Engineer: The target is a Pseudomonas DUF3077 domain-containing protein.

Target sequence: MTHDLDSWTTVGTETCHDLYRIKPGVHVERAFQELSALLSMVRHLTQQADKNDDPVALEAARYLSALARALGTDIESGKALRDAIH

Starting minibinder: MSKKREAKFVNRAISKIVKDLAEVIKMVIRLMKDSDDENEKRLAEKLMKEFIAILEIQMPVLSDNADTDESKDIKRKIKPLIGALKKALKS

Backbone model:
């Protein structure tokens, strides 16, 4: 029996920066693509911060890592909800 | 701004980054270990490779600030995460 990826979505319970909330109902494949994009940005900004002693790049990386945490947690919550219903 | 304050700023930022990424890393490792669905494992595997690249970049930055208790604590947290990711990828 295969799992249905279309029923795995974000839940919309996670927030970051006391301001943003993860949009509920985002399908998991899209959510993973967005998470990958965030991680790519964090990697690039960390490299920039190190290479050029750039504190703004480092703060940007920190800012985006909080988004990545919120999205990752919300994705896992969505899996738990899907698995509990099915 | 003094060099002490700059080192504290960098270490504080890296500590927050590592803490945030560790939560996501643990999630993808759990997905890789617990899922019996190849599509779910493929999603996790892609992210695990990206995490290894990120963490390996963070180690040189922390080495530049290795004289603080915070940087030593951060390194102690990063090394097991890299090990866990590499182990999970081999399985």
């Amino acid at each position: 029996m295969t799992h249905d990826l279309d029923s795995w979505t974000t839940v919309g319970t996670e927030t970051c920066h006391d301001l943003y909330r993860i949009k509920p109902g985002v399908h998991v494949e899209r959510a993973f693509q967005e998470l990958s994009a965030l991680l790519s940005m964090v990697r690039h900004l960390t490299q920039q911060a190190d290479k050029n002693d750039d504190p703004v790049a480092l703060e940007a990386a920190r800012y985006l890592s909080a988004l990545a945490r919120a999205l990752g947690t919300d994705i896992e919550s969505g899996k738990a909800l899907r698995d509990a219903i099915h | 701004m003094s060099k002490k304050r700059e080192a504290k700023f960098v270490n504080r930022a890296i500590s927050k980054i590592v803490k945030d990424l560790a939560e996501v890393i643990k999630m993808v490792i759990r997905l890789m270990k617990d899922s019996d669905d190849e599509n779910e494992k493929r999603l996790a595997e892609k992210l695990m490779k990206e995490f290894i690249a990120i963490l390996e970049i963070q180690m040189p930055v922390l080495s530049d600030n290795a004289d603080t208790d915070e940087s030593k604590d951060i390194k102690r947290k990063i090394k097991p995460l890299i090990g866990a990711l590499k182990k999970a990828l081999k399985s």

None of these binders has been made or tested; structures and outcomes alike are predictions.

The first round is L21M/E40D/E50Q/F51Y. On the target, these positions respectively graze L39 and S65, contact W8 and R82, hydrogen-bond to S36, and touch L39. Do the mutations damage the interface?

Analyst: Yes, predicted binding suffers badly. The binder sits differently, with Y51 hydrogen-bonding to target S65, Q50 against target A66, and the salt bridge to target R82 gone. A hydroxyl may suit the greasy site around target L39 poorly, though no mutation is isolated. The starting design remains our template.

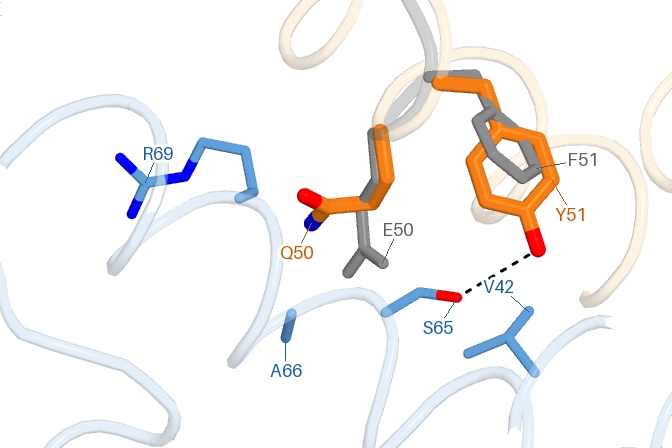
E50Q/F51Y near target V42, S65, A66 and R69, with the old binder overlaid on the new pose (old side chains gray, new orange, target blue). In every panel, a dashed line is a polar contact in that particular model; a bond that most other predictions lack is treated as absent in the text.

Engineer: Binder F9 rests on target P55 and E59, and binder R30 salt-bridges target E76. Does F9N/R30H make a weaker binder?

Analyst: No, predicted binding is about unchanged. Both positions lose their contacts, so they seem dispensable, though a new salt bridge from binder E23 to target R69 may compensate.

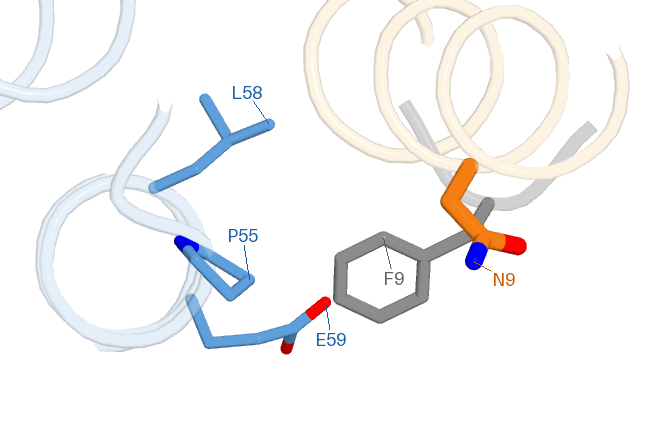
F9N beside target P55, L58 and E59.

Engineer: Would L21D/L43M mature affinity? Binder L21 grazes target L39 and S65, while binder L43 touches target F32.

Analyst: Yes, predicted affinity rises, and this becomes the template. Binder D21 hydrogen-bonds to target S65 in place of binder D20, and the flexible M43 reaches target E29 as well as F32. Either could explain the gain.

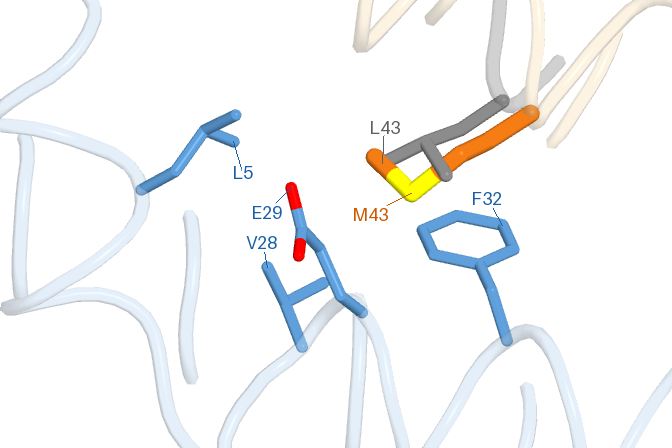
L43M beside target L5, V28, E29 and F32.

Engineer: Should I prioritize E6N/F9H/E40W/L47F? Binder E6 lies near target D53, a like charge. The others respectively touch target P55, L58 and E59; L5, W8 and R82; and F32, L35, S36 and L39.

Analyst: No, predicted binding falls sharply. N6 and H9 make no lasting contact, W40 trades the target R82 salt bridge for F32, and F47 leaves target L35 and L39 for Q33. That ring may fit the leucine's site poorly.

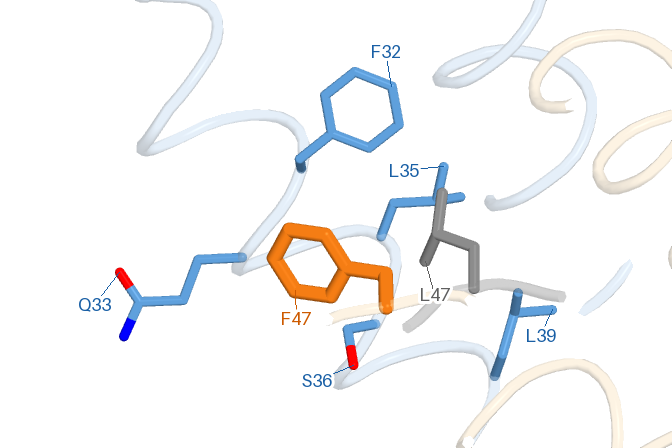
L47F beside target F32, Q33, L35, S36 and L39.

Engineer: Binder A13 touches target L58, and binder D20 target S65 and R69. With A13V/D20N, does the binder hold on differently?

Analyst: Not really; the modelled hold is similar, so the template stays. V13 adds target R62, and N20 takes over the target S65 hydrogen bond from binder D21, perhaps an even exchange.

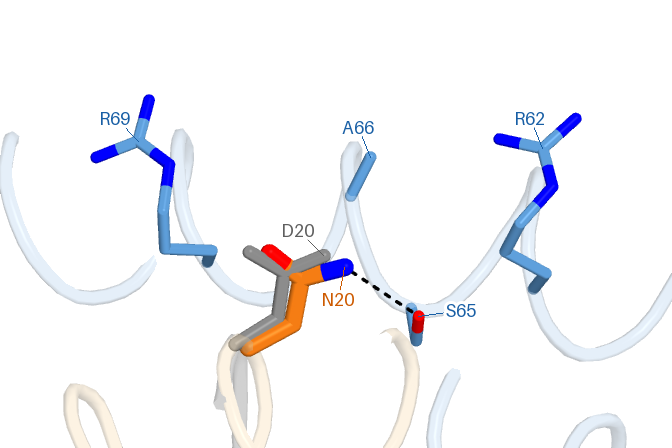
D20N beside target R62, S65, A66 and R69.

Engineer: Would I17F/L31R be worth keeping? Binder I17 sits against target A61, R62 and S65, and binder L31 against target W8, F32 and K79.

Analyst: No, predicted binding declines steeply. No reliable pose emerges, so contacts cannot explain it. The ring might crowd the target helix, or arginine's charge might be costly to bury.

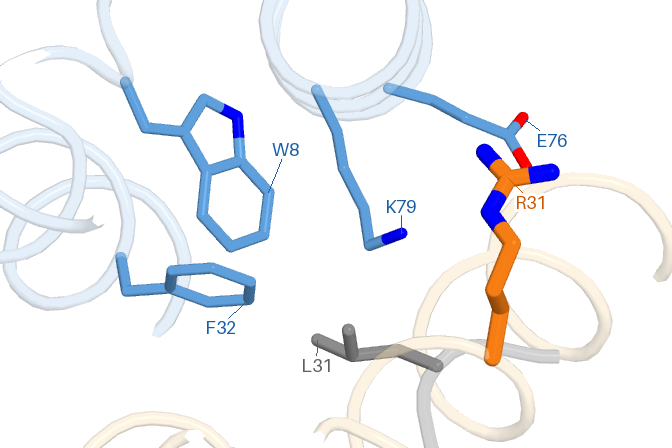
L31R overlaid on the earlier pose, beside target W8, F32, E76 and K79.

Engineer: Does D20N/D34S/E50K/P60S damage the interface? Binder D20 touches target S65 and R69, while binder E50 touches target L39 and S40 and salt-bridges R43. The other two lack steady contacts.

Analyst: No, it is predicted to benefit binding and becomes the template. N20 again takes over the target S65 hydrogen bond, and K50 hydrogen-bonds to target S36 and S40. Since D20N brings no gain alongside A13V, lysine's reach to those serines is a plausible but unproven cause.

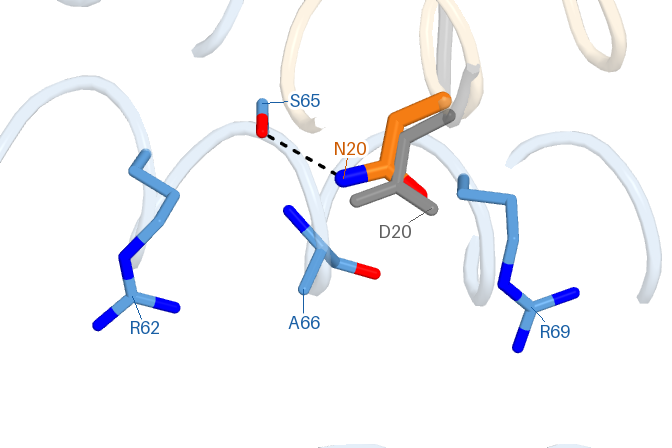
D20N beside target R62, S65, A66 and R69.

Engineer: Binder K16 touches target R62; binder N39 touches target L5 and hydrogen-bonds to E29. Does K16E/N39E weaken binding?

Analyst: No, computed binding is much the same. E16 salt-bridges target R62, but E39 puts a negative charge beside target E29. Attraction and repulsion may cancel.

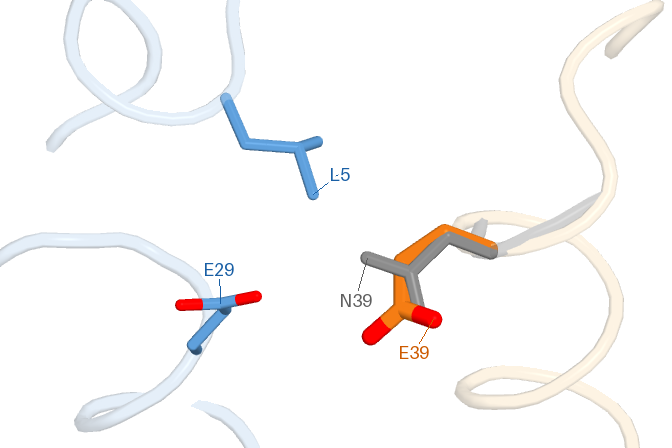
N39E beside target L5 and E29.

Engineer: Is E40L/M43T/T68P/S91Q affinity-maturing? Binder E40 contacts target W8 and R82, binder M43 contacts target E29 and F32, and the other two sit in loops without steady contacts.

Analyst: No, predicted affinity stays flat. L40 lies against target W8 and F32, while T43 keeps only F32. Hydrophobic packing may offset the lost salt bridge.

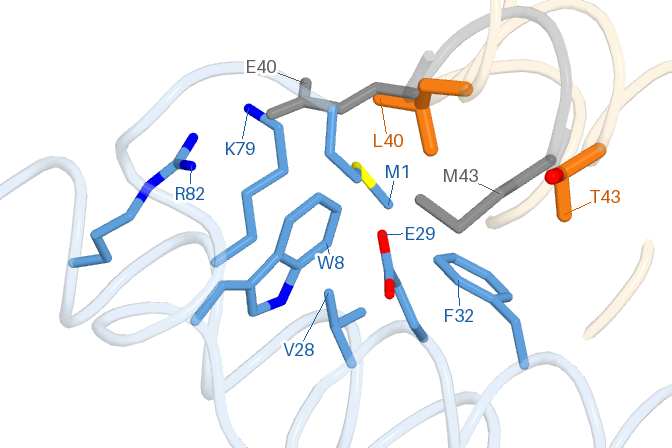
E40L/M43T beside target M1, W8, V28, E29, F32, K79 and R82.

Engineer: Should I prioritize R30N/M43I? Binder R30 pairs with target E76, and binder M43 meets target E29 and F32.

Analyst: There is no particular reason to; predicted binding holds level. N30 only brushes target E76, again suggesting that the bridge is optional, and I43 retains target F32.

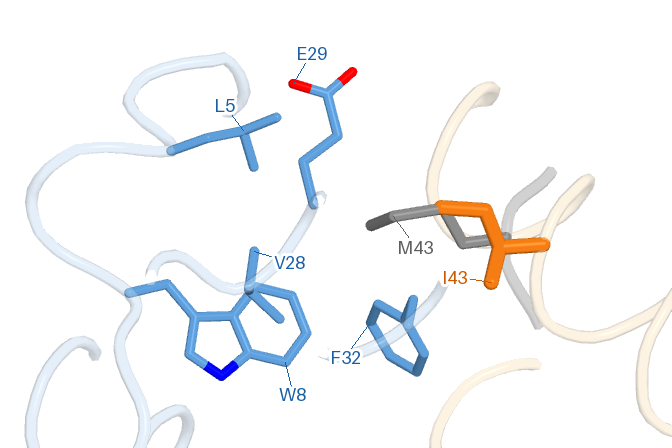
M43I beside target L5, W8, V28, E29 and F32.

Engineer: Binder F9 covers target P55, L58 and E59, and binder L31 target W8, F32 and K79. Does swapping in F9V/L31Y change the hold?

Analyst: Yes, it is predicted to lose hold. V9 disengages, while Y31 keeps leucine's partners. Losing F9's contacts is tolerated in round two, so tyrosine's bulk may be responsible, but the contacts don't settle it.

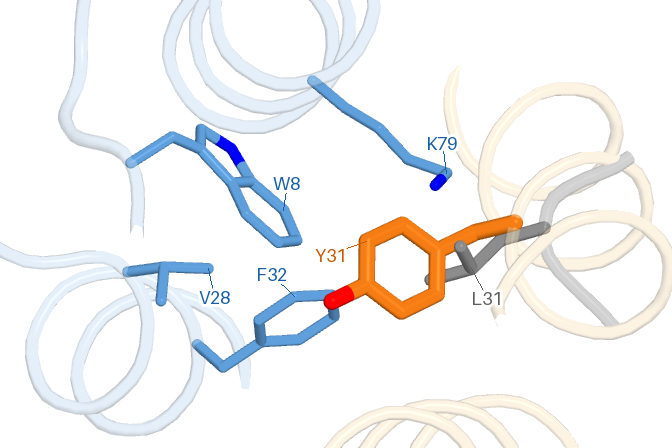
L31Y beside target W8, V28, F32 and K79.

Engineer: Would D37Y/I54T be worth adopting? Binder loop residue D37 skims target M1 and H3, and binder I54 leans on target L39 and R43.

Analyst: Not especially; predicted binding barely changes. Y37 meets target T2 and H3, hydrogen-bonding to T2's backbone, which may balance the looser packing of the smaller T54.

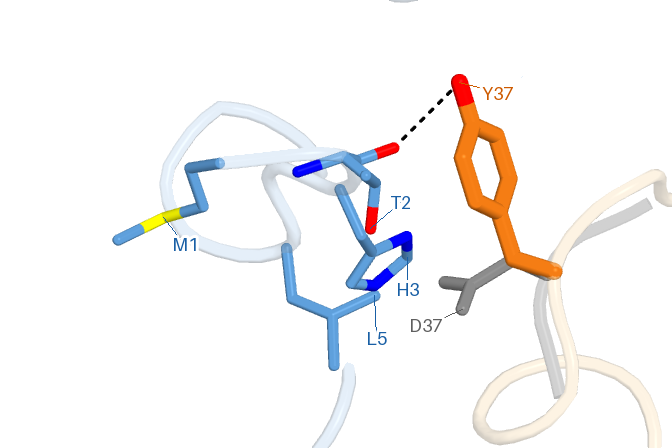
D37Y beside target M1, T2, H3 and L5.

Engineer: Does L31T/D37P/E40L/K50L harm the interface? These positions respectively meet target W8, F32 and K79; M1 and H3, lightly; W8 and R82; and S36 and S40.

Analyst: No, binding is expected to hold. T31 only grazes target F32, but P37 reaches target L5, L40 covers target W8, V28 and F32, and L50 meets target L39, S40 and R43. New nonpolar packing may repay the losses.

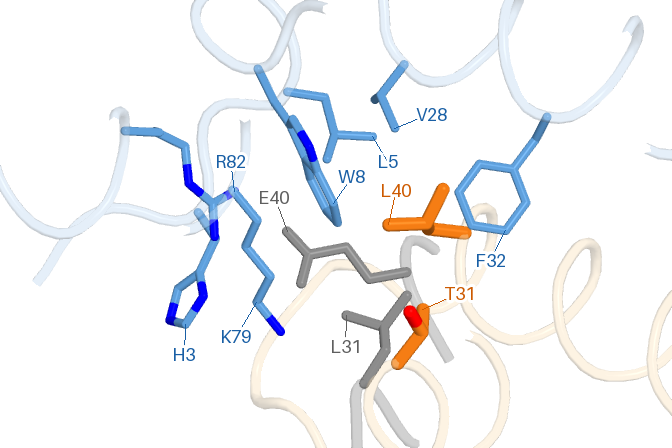
E40L/L31T beside target H3, L5, W8, V28, F32, K79 and R82.

Engineer: Does A13N/K16G/M43A/F51P make a weaker binder? The old residues respectively touch target L58; R62; E29 and F32; and L39.

Analyst: Yes, weaker by prediction. N13 hydrogen-bonds to target R62 and P51 still meets target L39, but G16 makes little contact and A43 none that lasts. Glycine and proline may also destabilize the two binding helices.

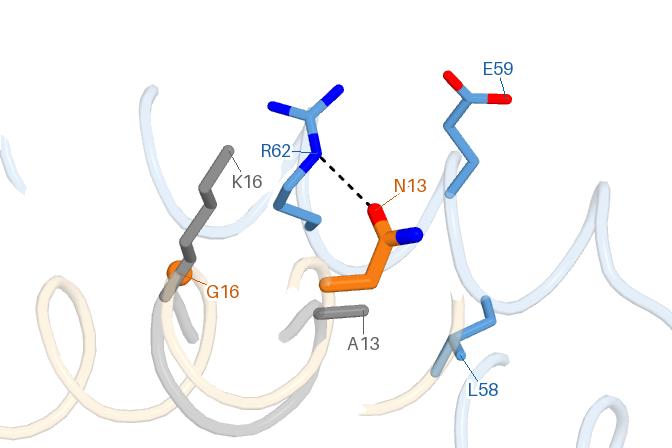
A13N/K16G beside target L58, E59 and R62.

Engineer: Would F9A/E23P/V24A/L47Y mature affinity? Binder F9 covers target P55, L58 and E59; binder E23 and V24 meet target R69; and binder L47 touches target F32, L35 and S36.

Analyst: No, predicted affinity erodes greatly. A9, P23 and A24 make only glancing contacts, the target R69 salt bridge disappears, and Y47 loses target L35. A helical proline and another ring at 47 are both suspects.

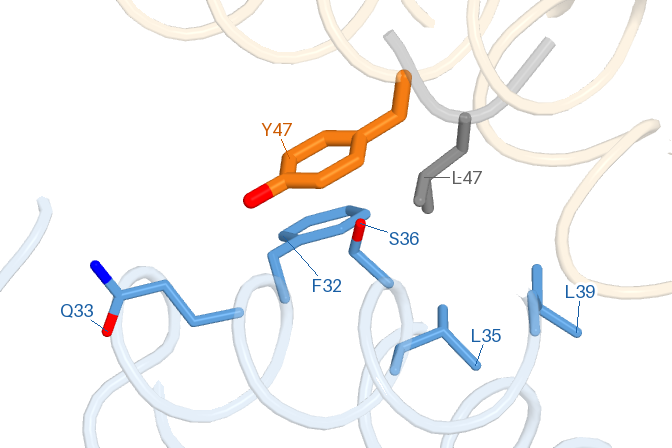
L47Y beside target F32, Q33, L35, S36 and L39.

Engineer: Should I prioritize F9M/I17L/I57F/V61N? These positions respectively touch target P55, L58 and E59; A61, R62 and S65; R43, T46 and Q47; and D50.

Analyst: No, predicted binding drops a long way. M9 disengages, L17 loses target S65, F57 keeps only target Q47, and N61 stays on target D50. The isoleucines' shapes may matter beyond their hydrophobicity.

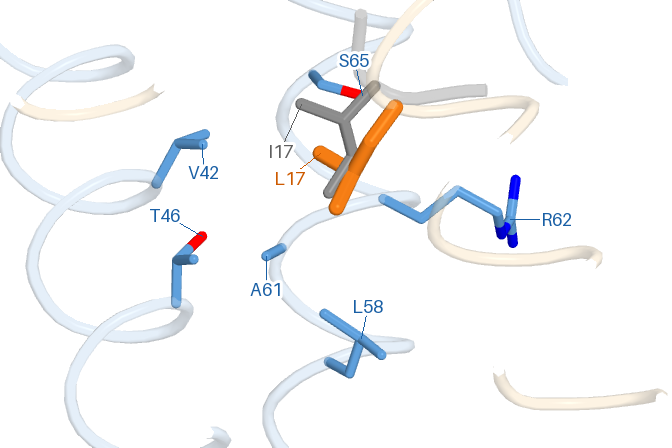
I17L beside target V42, T46, L58, A61, R62 and S65.

Engineer: Which design comes out best?

Analyst: The round-seven template, carrying D20N/L21D/D34S/L43M/E50K/P60S. It is predicted to bind better than the start, with a confidently modelled interface.

Final sequence: MSKKREAKFVNRAISKIVKNDAEVIKMVIRLMKSSDDENEKRMAEKLMKKFIAILEIQMSVLSDNADTDESKDIKRKIKPLIGALKKALKS

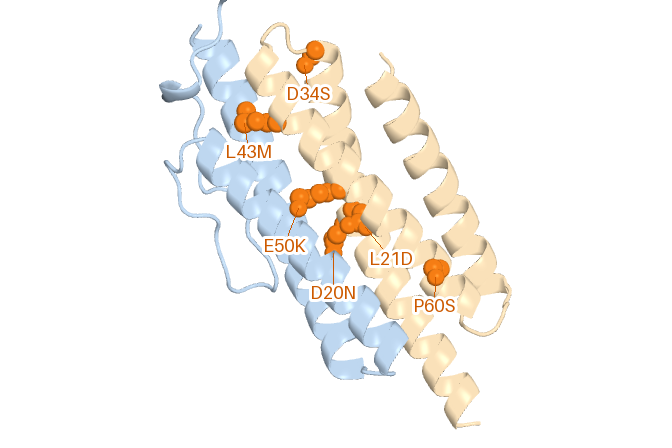
The final complex, with the target pale blue, the binder pale orange and the mutated side chains as orange spheres.

Engineer: What does this target want from a binder?

Analyst: The predictions favor two helices with closely fitted hydrophobic side chains: binder I17 against target A61, R62 and S65, binder L47 against target F32 and L35, and binder F51 against target L39. Every variant altering one of them fares worse, though always alongside other mutations.

They also favor hydrogen-bonding partners for target S65, from binder position 20 or 21, and for target S36 and S40, from binder K50, although leucine at 50 is tolerated. Binder position 43 seems to need enough length to reach target F32, as methionine has. The salt bridges from binder R30 and E40 appear replaceable.

The predictions argue against aromatic rings at binder position 47, arginine or tyrosine at 31, and new prolines or glycines within the binding helices.